Mutating a helical minibinder against an IS5 family transposase

The site on this IS5 family transposase from Bacteroidales posed a mixed chemical problem. Acidic side chains and exposed backbone groups bordered a nonpolar helical surface, so a binder had to cover greasy patches without stranding polar groups away from water. The starting design was an arginine-rich minibinder of 63 residues, with two helices joined by a loop.

Target sequence, possibly one domain of the protein: MYLTDLTDAQKEYIKGTILMDNWRSKYDFFLILDAIIFIDVSGVQWRNLPHEYPKWQTVYYYFRRWGAMDAFSELEDVLIQKVRLKKGESPTPTIGAIDSQSSRSALPRSEKGIDGNKKVKGVKRNIITDKDGDILEGSTTPANMHDSKTAYALVALLVATFPWIKRIYADRGYRGNFIETAKHDFGIDIEITHSNYSGKFVPAKKRWVVERTFAWLDNFRRLCRNYEETTASANEMLMVAAVVLTLRKLTSVNNNF

Starting binder: MSLRRLRRERRRLLRRLVARYLRALDSEDDDELQRQPKEIARKARDLRREIDREEREDRRRRR

Modelled complex:
């Protein structure tokens, strides 16, 4: 039993989901999931997966298959509603916060770009969270993409899953056409923080939750740098971490998110 | 096919369209950059309307 393995309480939150109900394999579902989580948290190479887990080729096959099915994002969506209810909140968030983080890519032959401003050669992780830092949507792109250009696509995905969002807080890097198109196409008010157009200051606390969420993602050694060859696989690692963070909130006594 | 499964398949389609759009941004393909945002917006709004309908139906059934 590894410290990263899901607890019985955490497993109970996953039972009854479509991913679990549709499981048709000789392999134990939670043993495969625990192995994927072990890779994401420890950062070890797939080939060095501990032998207590199924063969790494089997685990990698399910990582890719579940990623292609959007399974981690679907699981996260269900778990978010549960964690919000546990906190005494509506399961349907109305406020979001958007930001990105550049992460250096380790592999010479991988999908990546250069973030010239931060001098990072790698990928950019784009997330939208609720007011508590729960990850509602995530997208991973080469690092050369501007935040405002990818934000439209991310908001479109958000609206398809969480249509109740009315307002999203963002930093100055999101200024421009994105604000108008988000309002026109989705009815969402993008509110710029720190330095605004009128000189008014939007409270930093609402932006801070995204910064804190990225700090927690850095505790996943597979996310400290980008070790994935494709941006699709990089995004699956991000979404696995999102699921783990939400499960930890669901089972924590001192959960203040 | 159930409504839940149909909605899941439409969401996956939307994710594929978004991925294509992001690749077009990286390659600066002007034709795709003009075409893709309208289709993305339309599909996202269609999914939003479906969720709203399902919520209204669920409320009626709880009487």
């Amino acid at each position: 039993m590894y410290l990263t393995d899901l607890t019985d309480a955490q497993k109970e939150y996953i039972k009854g989901t479509i991913l679990m109900d549709n499981w048709r394999s000789k392999y134990d579902f939670f043993l495969i999931l625990d192995a994927i989580i072990f890779i994401d948290v420890s950062g070890v190479q797939w080939r060095n997966l501990p032998h207590e887990y199924p063969k790494w080729q089997t685990v990698y096959y399910y990582f890719r298959r579940w990623g292609a099915m959007d399974a981690f994002s679907e699981l996260e969506d269900v778990l978010i509603q549960k964690v919000r209810l546990k906190k005494g909140e509506s399961p349907t968030p109305t406020i979001g916060a958007i930001d990105s983080q550049s992460s250096r890519s380790a592999l010479p032959r991988s999908e990546k770009g250069i973030d010239g401003n931060k001098k990072v050669k790698g990928v950019k992780r784009n997330i939208i969270t609720d007011k508590d830092g729960d990850i509602l949507e995530g997208s991973t792109t080469p690092a050369n993409m501007h935040d405002s250009k990818t934000a439209y696509a991310l908001v479109a995905l958000l609206v398809a899953t969480f249509p109740w969002i009315k307002r999203i807080y963002a930093d100055r890097g999101y200024r421009g056409n994105f604000i108008e198109t988000a309002k026109h196409d989705f009815g969402i008010d993008i509110e710029i923080t720190h330095s605004n157009y009128s000189g008014k200051f939007v409270p930093a606390k609402k932006r801070w939750v995204v910064e804190r969420t990225f700090a927690w993602l850095d505790n996943f050694r597979r996310l400290c740098r980008n070790y994935e060859e494709t941006t699709a696989s990089a995004n699956e690692m991000l979404m696995v971490a999102a699921v783990v963070l939400t499960l930890r909130k669901l089972t924590s006594v001192n959960n203040n998110f | 096919m159930s409504l839940r499964r149909l909605r899941r398949e439409r969401r996956r389609l939307l994710r594929r369209l978004v991925a294509r759009y992001l690749r077009a941004l990286d390659s600066e393909d002007d034709d795709e950059l003009q075409r893709q945002p309208k289709e993305i917006a339309r599909k996202a709004r269609d999914l939003r309307r479906e969720i709203d309908r399902e919520e209204r139906e669920d409320r009626r059934r709880r009487r």

All structures and binding outcomes here were computational estimates, and none was measured. Each variant was made from, and compared with, the best design up to that point, called the parent.

1. Mutating the binder's isoleucine 51 to asparagine greatly raised its predicted affinity. In the second helix, isoleucine had rested against target Thr161, Pro163 and Trp164. Asparagine kept the Pro163 contact and hydrogen-bonded to the backbone of target Ala160. Satisfying that backbone group plausibly helped, although contacts also shifted elsewhere, and binder Glu55 lost its hydrogen bond to target Trp164. This variant became the parent.

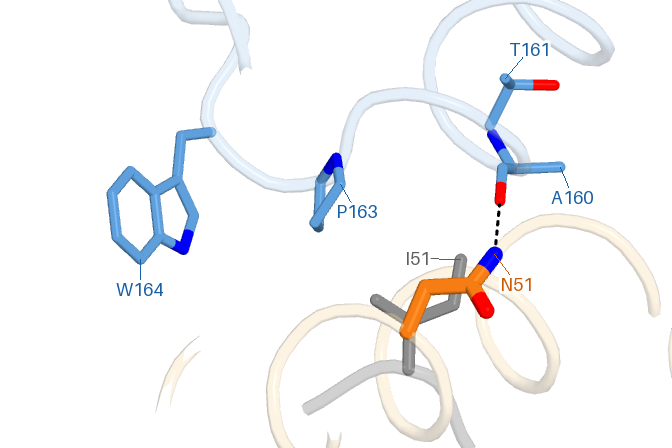
Isoleucine 51 to asparagine, with the old side chain gray, the new one orange, and target Ala160, Thr161, Pro163 and Trp164 blue. Each close-up shows one of several predicted models, with close polar atoms joined by dashes; only those that persist from model to model count as bonds in the text.

2. For the binder carrying arginine 15 to tryptophan, predicted association was disfavored relative to the parent. Both side chains reached from the first helix to target Asp70 and Leu157, but only arginine formed a salt bridge with target Glu137. A neutral ring probably served this acidic patch less well than a positive charge. Arginine was retained.

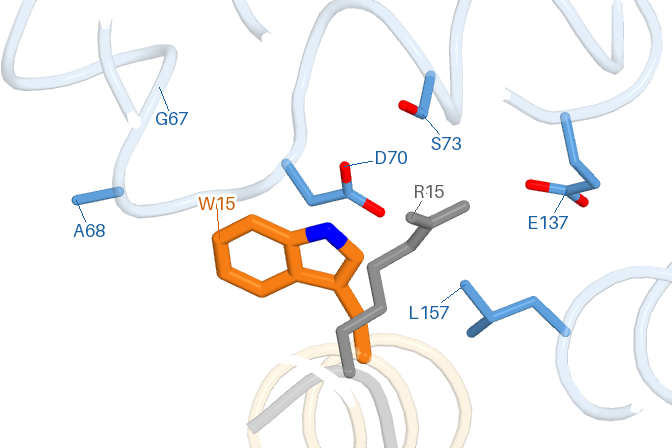
Arginine 15 to tryptophan, with target Asp70, Ser73, Glu137 and Leu157.

3. When introduced into the binder, arginine 4 to tryptophan severely impaired predicted binding. Near the start of the first helix, arginine had lain against target Ile18, whereas tryptophan found no stable partner. Contacts with target Met69, Val159 and Trp164 were also lost from other binder residues, suggesting a disturbance in how both helices sat. The mutation was dropped.

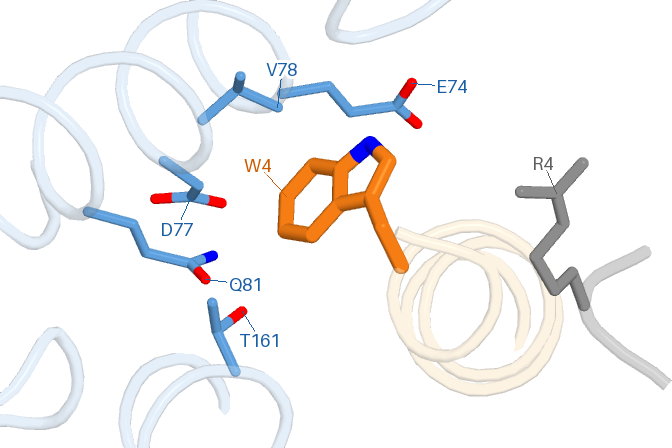
Arginine 4 to tryptophan, with the old binder superimposed on the new pose beside target Glu74, Asp77, Val78 and Gln81.

4. The pairing of arginine 5 to glutamine with arginine 62 to tryptophan counted as neutral for predicted binding. Position 5, in the first helix, held no lasting contact in either form. At the end of the second helix, arginine had only grazed target Pro91, and tryptophan engaged nothing steadily. Both positions appeared peripheral, and the parent stayed.

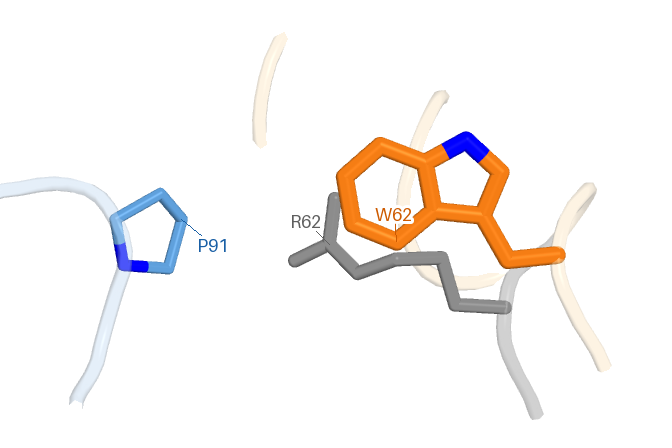
Arginine 62 to tryptophan, with target Pro91.

5. With arginine 8 to lysine and arginine 56 to methionine, the variant's predicted affinity decreased. Lysine, in the first helix, preserved the contact with target Ile18 and the salt bridge to target Glu74. Methionine, in the second, leaned on target Trp164 as arginine had. The contacts did not explain the decline, and neither mutation was kept.

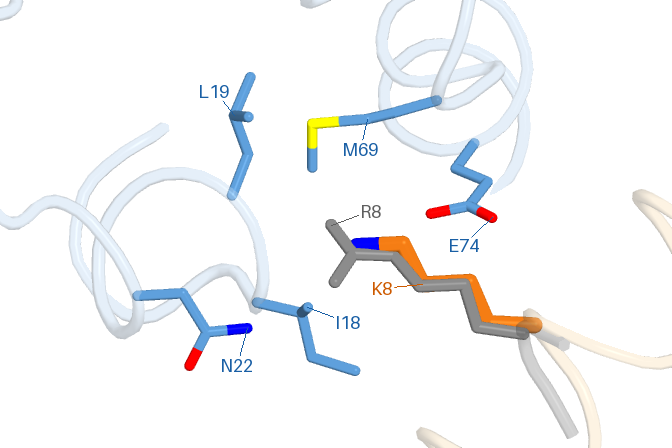
Arginine 8 to lysine, with target Ile18, Asn22, Met69 and Glu74.

6. Introducing arginine 11 to methionine and arginine 12 to histidine greatly raised the binder's computed affinity. In the first helix, Arg11 had only skimmed target Asp77 and Thr161, while methionine settled against target Leu157 and Ala160. Histidine preserved Arg12's contact and backbone hydrogen bond with target Met69, and added a hydrogen bond to target Asp70. Better nonpolar coverage, the added polar bond, or both could have been responsible. The pair was carried forward.

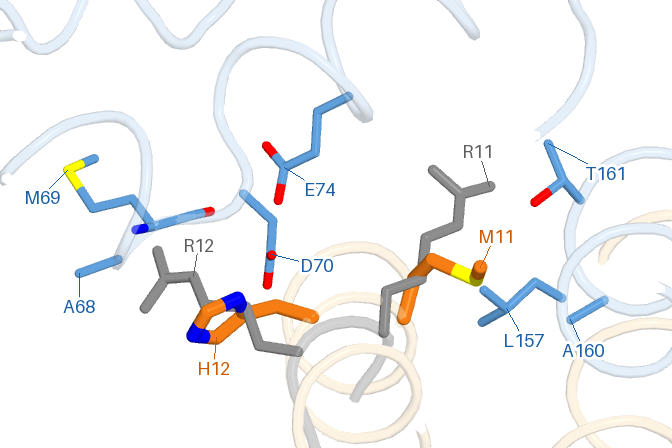
Arginine 11 to methionine and arginine 12 to histidine, with target Met69, Asp70, Leu157 and Ala160.

7. For the binder carrying proline 37 to alanine and aspartate 52 to isoleucine, modelled association was favored over the parent. Alanine gave up a backbone hydrogen bond and most of proline's contact with target Tyr152. Further along the second helix, isoleucine stayed against target Pro163 and replaced aspartate's hydrogen bond to target Trp164 with nonpolar contact. Those rings may have suited a hydrophobic neighbor, or alanine may have helped the helix, but the effects were not separated. Both mutations entered the parent.

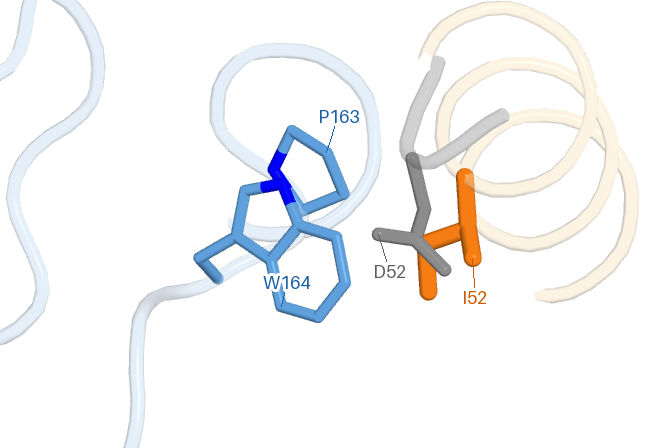
Aspartate 52 to isoleucine, with target Pro163 and Trp164.

8. When introduced together, leucine 25 to valine and leucine 47 to alanine impaired predicted binding. In the binder's loop, valine still met target Met145 and Lys149. In the second helix, alanine scarcely reached target Ala160, which leucine had covered, and binder Met11 also lost contact with target Leu157. Thinner nonpolar coverage was a plausible cause, though neither mutation was isolated. The parent was unchanged.

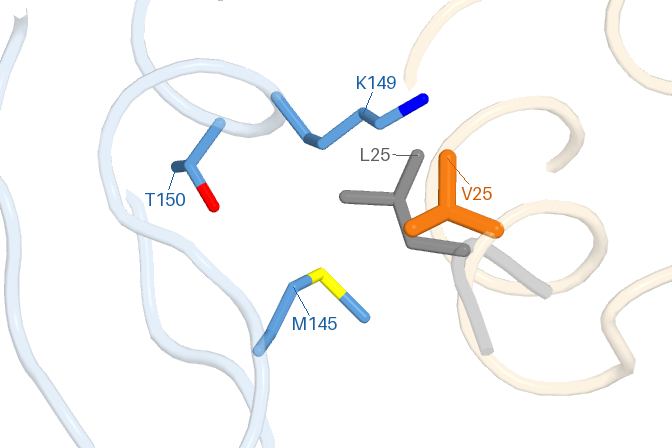
Leucine 25 to valine, with target Met145, Lys149 and Thr150.

9. Arginine 8 to isoleucine came out neutral for computed binding. Isoleucine remained against target Ile18 and Glu74 but could not form arginine's salt bridge to the glutamate. That bridge apparently contributed little net benefit, or nonpolar contact made up for it. The parent kept arginine.

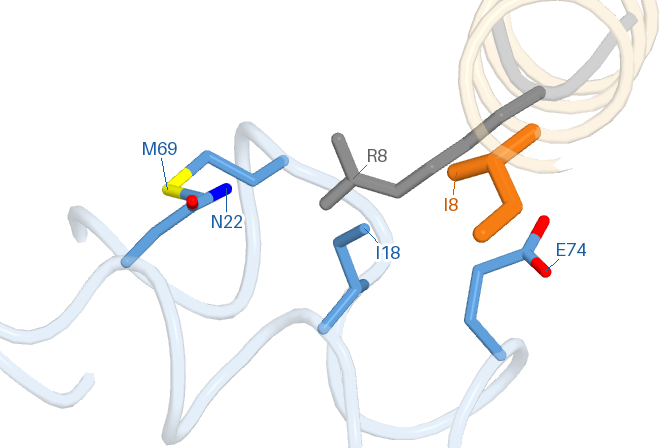
Arginine 8 to isoleucine, with target Ile18, Asn22, Met69 and Glu74.

10. The leucine 14 to valine variant's predicted affinity decreased sharply. Leucine had extended from the first helix onto target Leu157, which the shorter valine hardly reached. No other contact changed, suggesting that reach mattered here, although valine's branching near the backbone also makes it a poorer helix former. Leucine stayed.

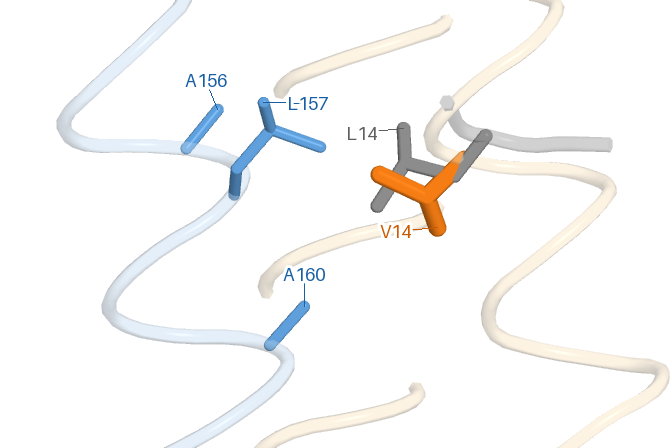
Leucine 14 to valine, with target Ala156, Leu157 and Ala160.

11. Mutating arginine 45 to isoleucine left the binder's expected affinity about the same. This second-helix position exchanged a hydrogen bond to the backbone of target Asp185 for nonpolar contact with target Phe186. Binder Arg48 also lost its bond to the backbone of target Ile165. Gains and losses may have cancelled, and the mutation was not adopted.

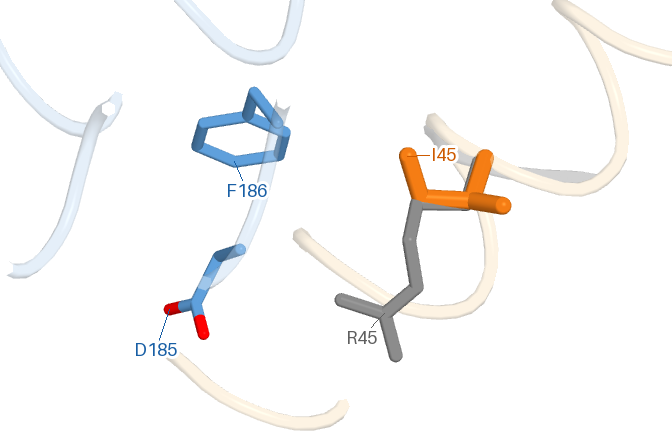
Arginine 45 to isoleucine, with target Asp185 and Phe186.

12. For the binder carrying arginine 15 to tryptophan and leucine 25 to valine, predicted association was weaker than for the parent. Tryptophan lay across target Asp70, Ser73, Glu74 and Leu157 but forfeited arginine's salt bridges to target Asp77 and Glu137. Valine preserved leucine's contacts. Since the tryptophan mutation had been unfavorable alone in variant 2, lost charge pairing was the likelier explanation. Neither mutation was kept.

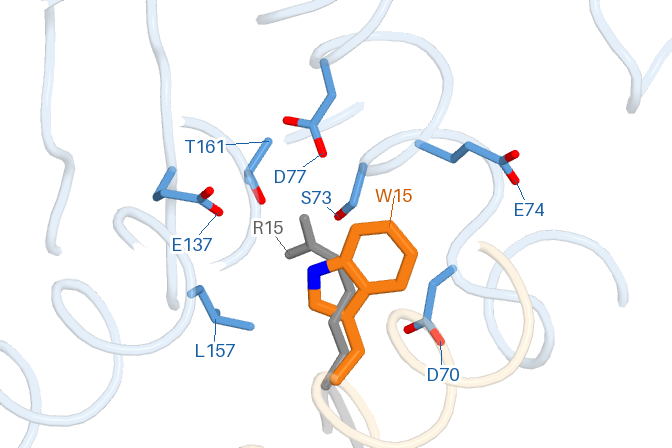
Arginine 15 to tryptophan, with target Asp70, Glu74, Asp77, Glu137 and Leu157.

13. When introduced into the binder, arginine 8 to asparagine had no appreciable effect on modelled binding. Asparagine still touched target Ile18 but lost target Glu74 altogether. As with isoleucine, the salt bridge looked dispensable, while the lysine variant remained hard to interpret because of its second mutation. The parent stood.

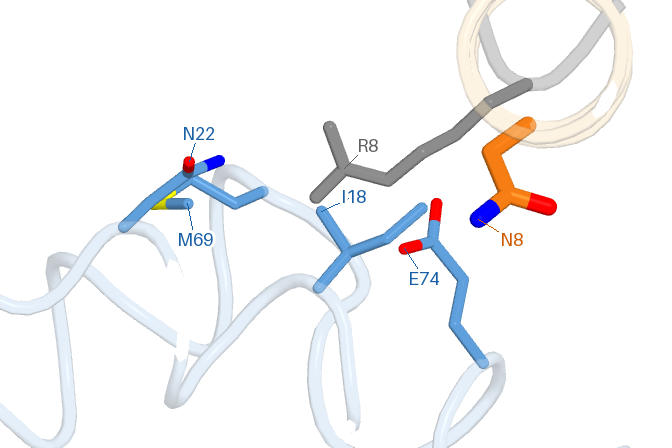
Arginine 8 to asparagine, with target Ile18, Asn22, Met69 and Glu74.

14. Leucine 22 to phenylalanine rated as neutral for predicted binding. Late in the first helix, the ring kept leucine's contacts with target Thr141, Thr150 and Ala153 and also reached target Ser139. Contacts elsewhere were both gained and lost. There seemed to be room for a larger side chain but no net reward, and leucine remained.

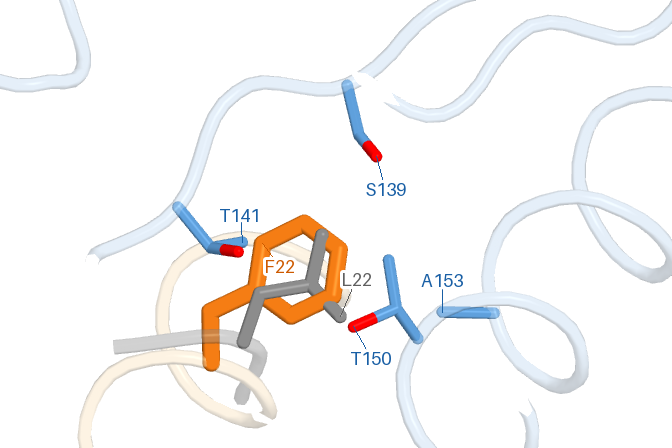
Leucine 22 to phenylalanine, with target Ser139, Thr141, Thr150 and Ala153.

15. With leucine 25 to valine and glutamine 36 to valine, the variant's predicted affinity was maintained. Binder Val25 again kept leucine's contacts with target Met145 and Lys149, and position 36, in the second helix, had no persistent partner before or after. This apparent tolerance of Val25 pointed toward the accompanying mutations as the liabilities in variants 8 and 12. The parent was retained.

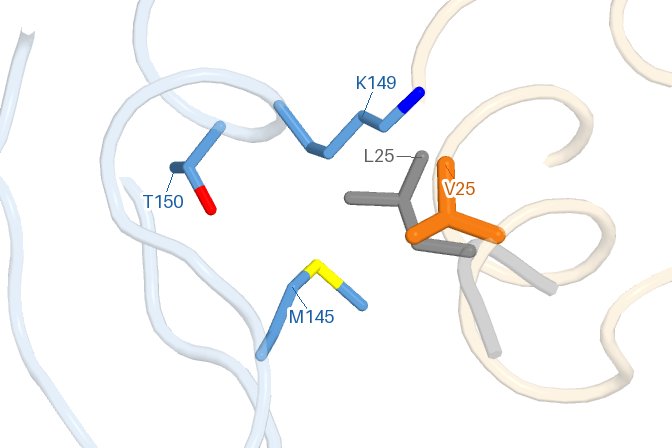
Leucine 25 to valine, with target Met145, Lys149 and Thr150.

The best design overall was variant 7, which combined arginine 11 to methionine, arginine 12 to histidine, proline 37 to alanine, isoleucine 51 to asparagine and aspartate 52 to isoleucine. It was predicted to bind far better than the starting design, and its interface was modelled with confidence.

Final binder: MSLRRLRRERMHLLRRLVARYLRALDSEDDDELQRQAKEIARKARDLRRENIREEREDRRRRR

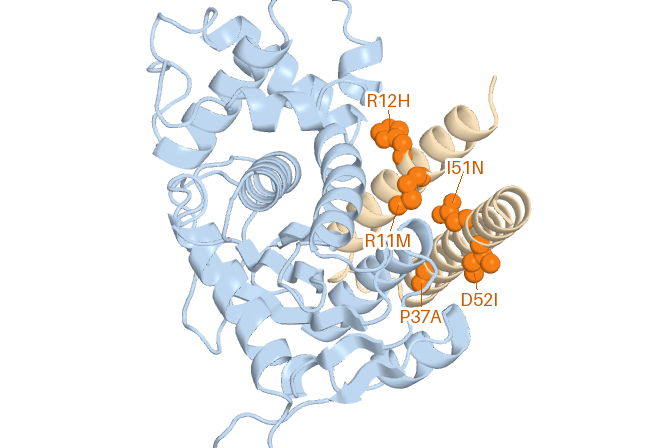
The final complex, with the target pale blue, the binder pale orange and side chains that differ from the start as orange spheres.

The predictions favored a nonpolar center flanked by well-placed polar groups. Binder Met11, Leu14, Val18 and Leu47 covered the target helix bearing Ala153, Leu157 and Ala160, with the clearest evidence supporting leucine at position 14. Beside that center, they favored arginine at binder position 15, paired with target Asp77 and Glu137, and asparagine at 51, bonded to the target backbone. Binder Arg48 also bonded to the target backbone but was never varied. Met11 with His12, and Ala37 with Ile52, were supported only as pairs.

The predictions disfavored tryptophan in place of binder Arg4 or Arg15, valine in place of Leu14 and, less certainly, alanine in place of Leu47. Binder positions 5, 8, 22, 25, 36, 45 and 62 each tolerated some change without predicted gain.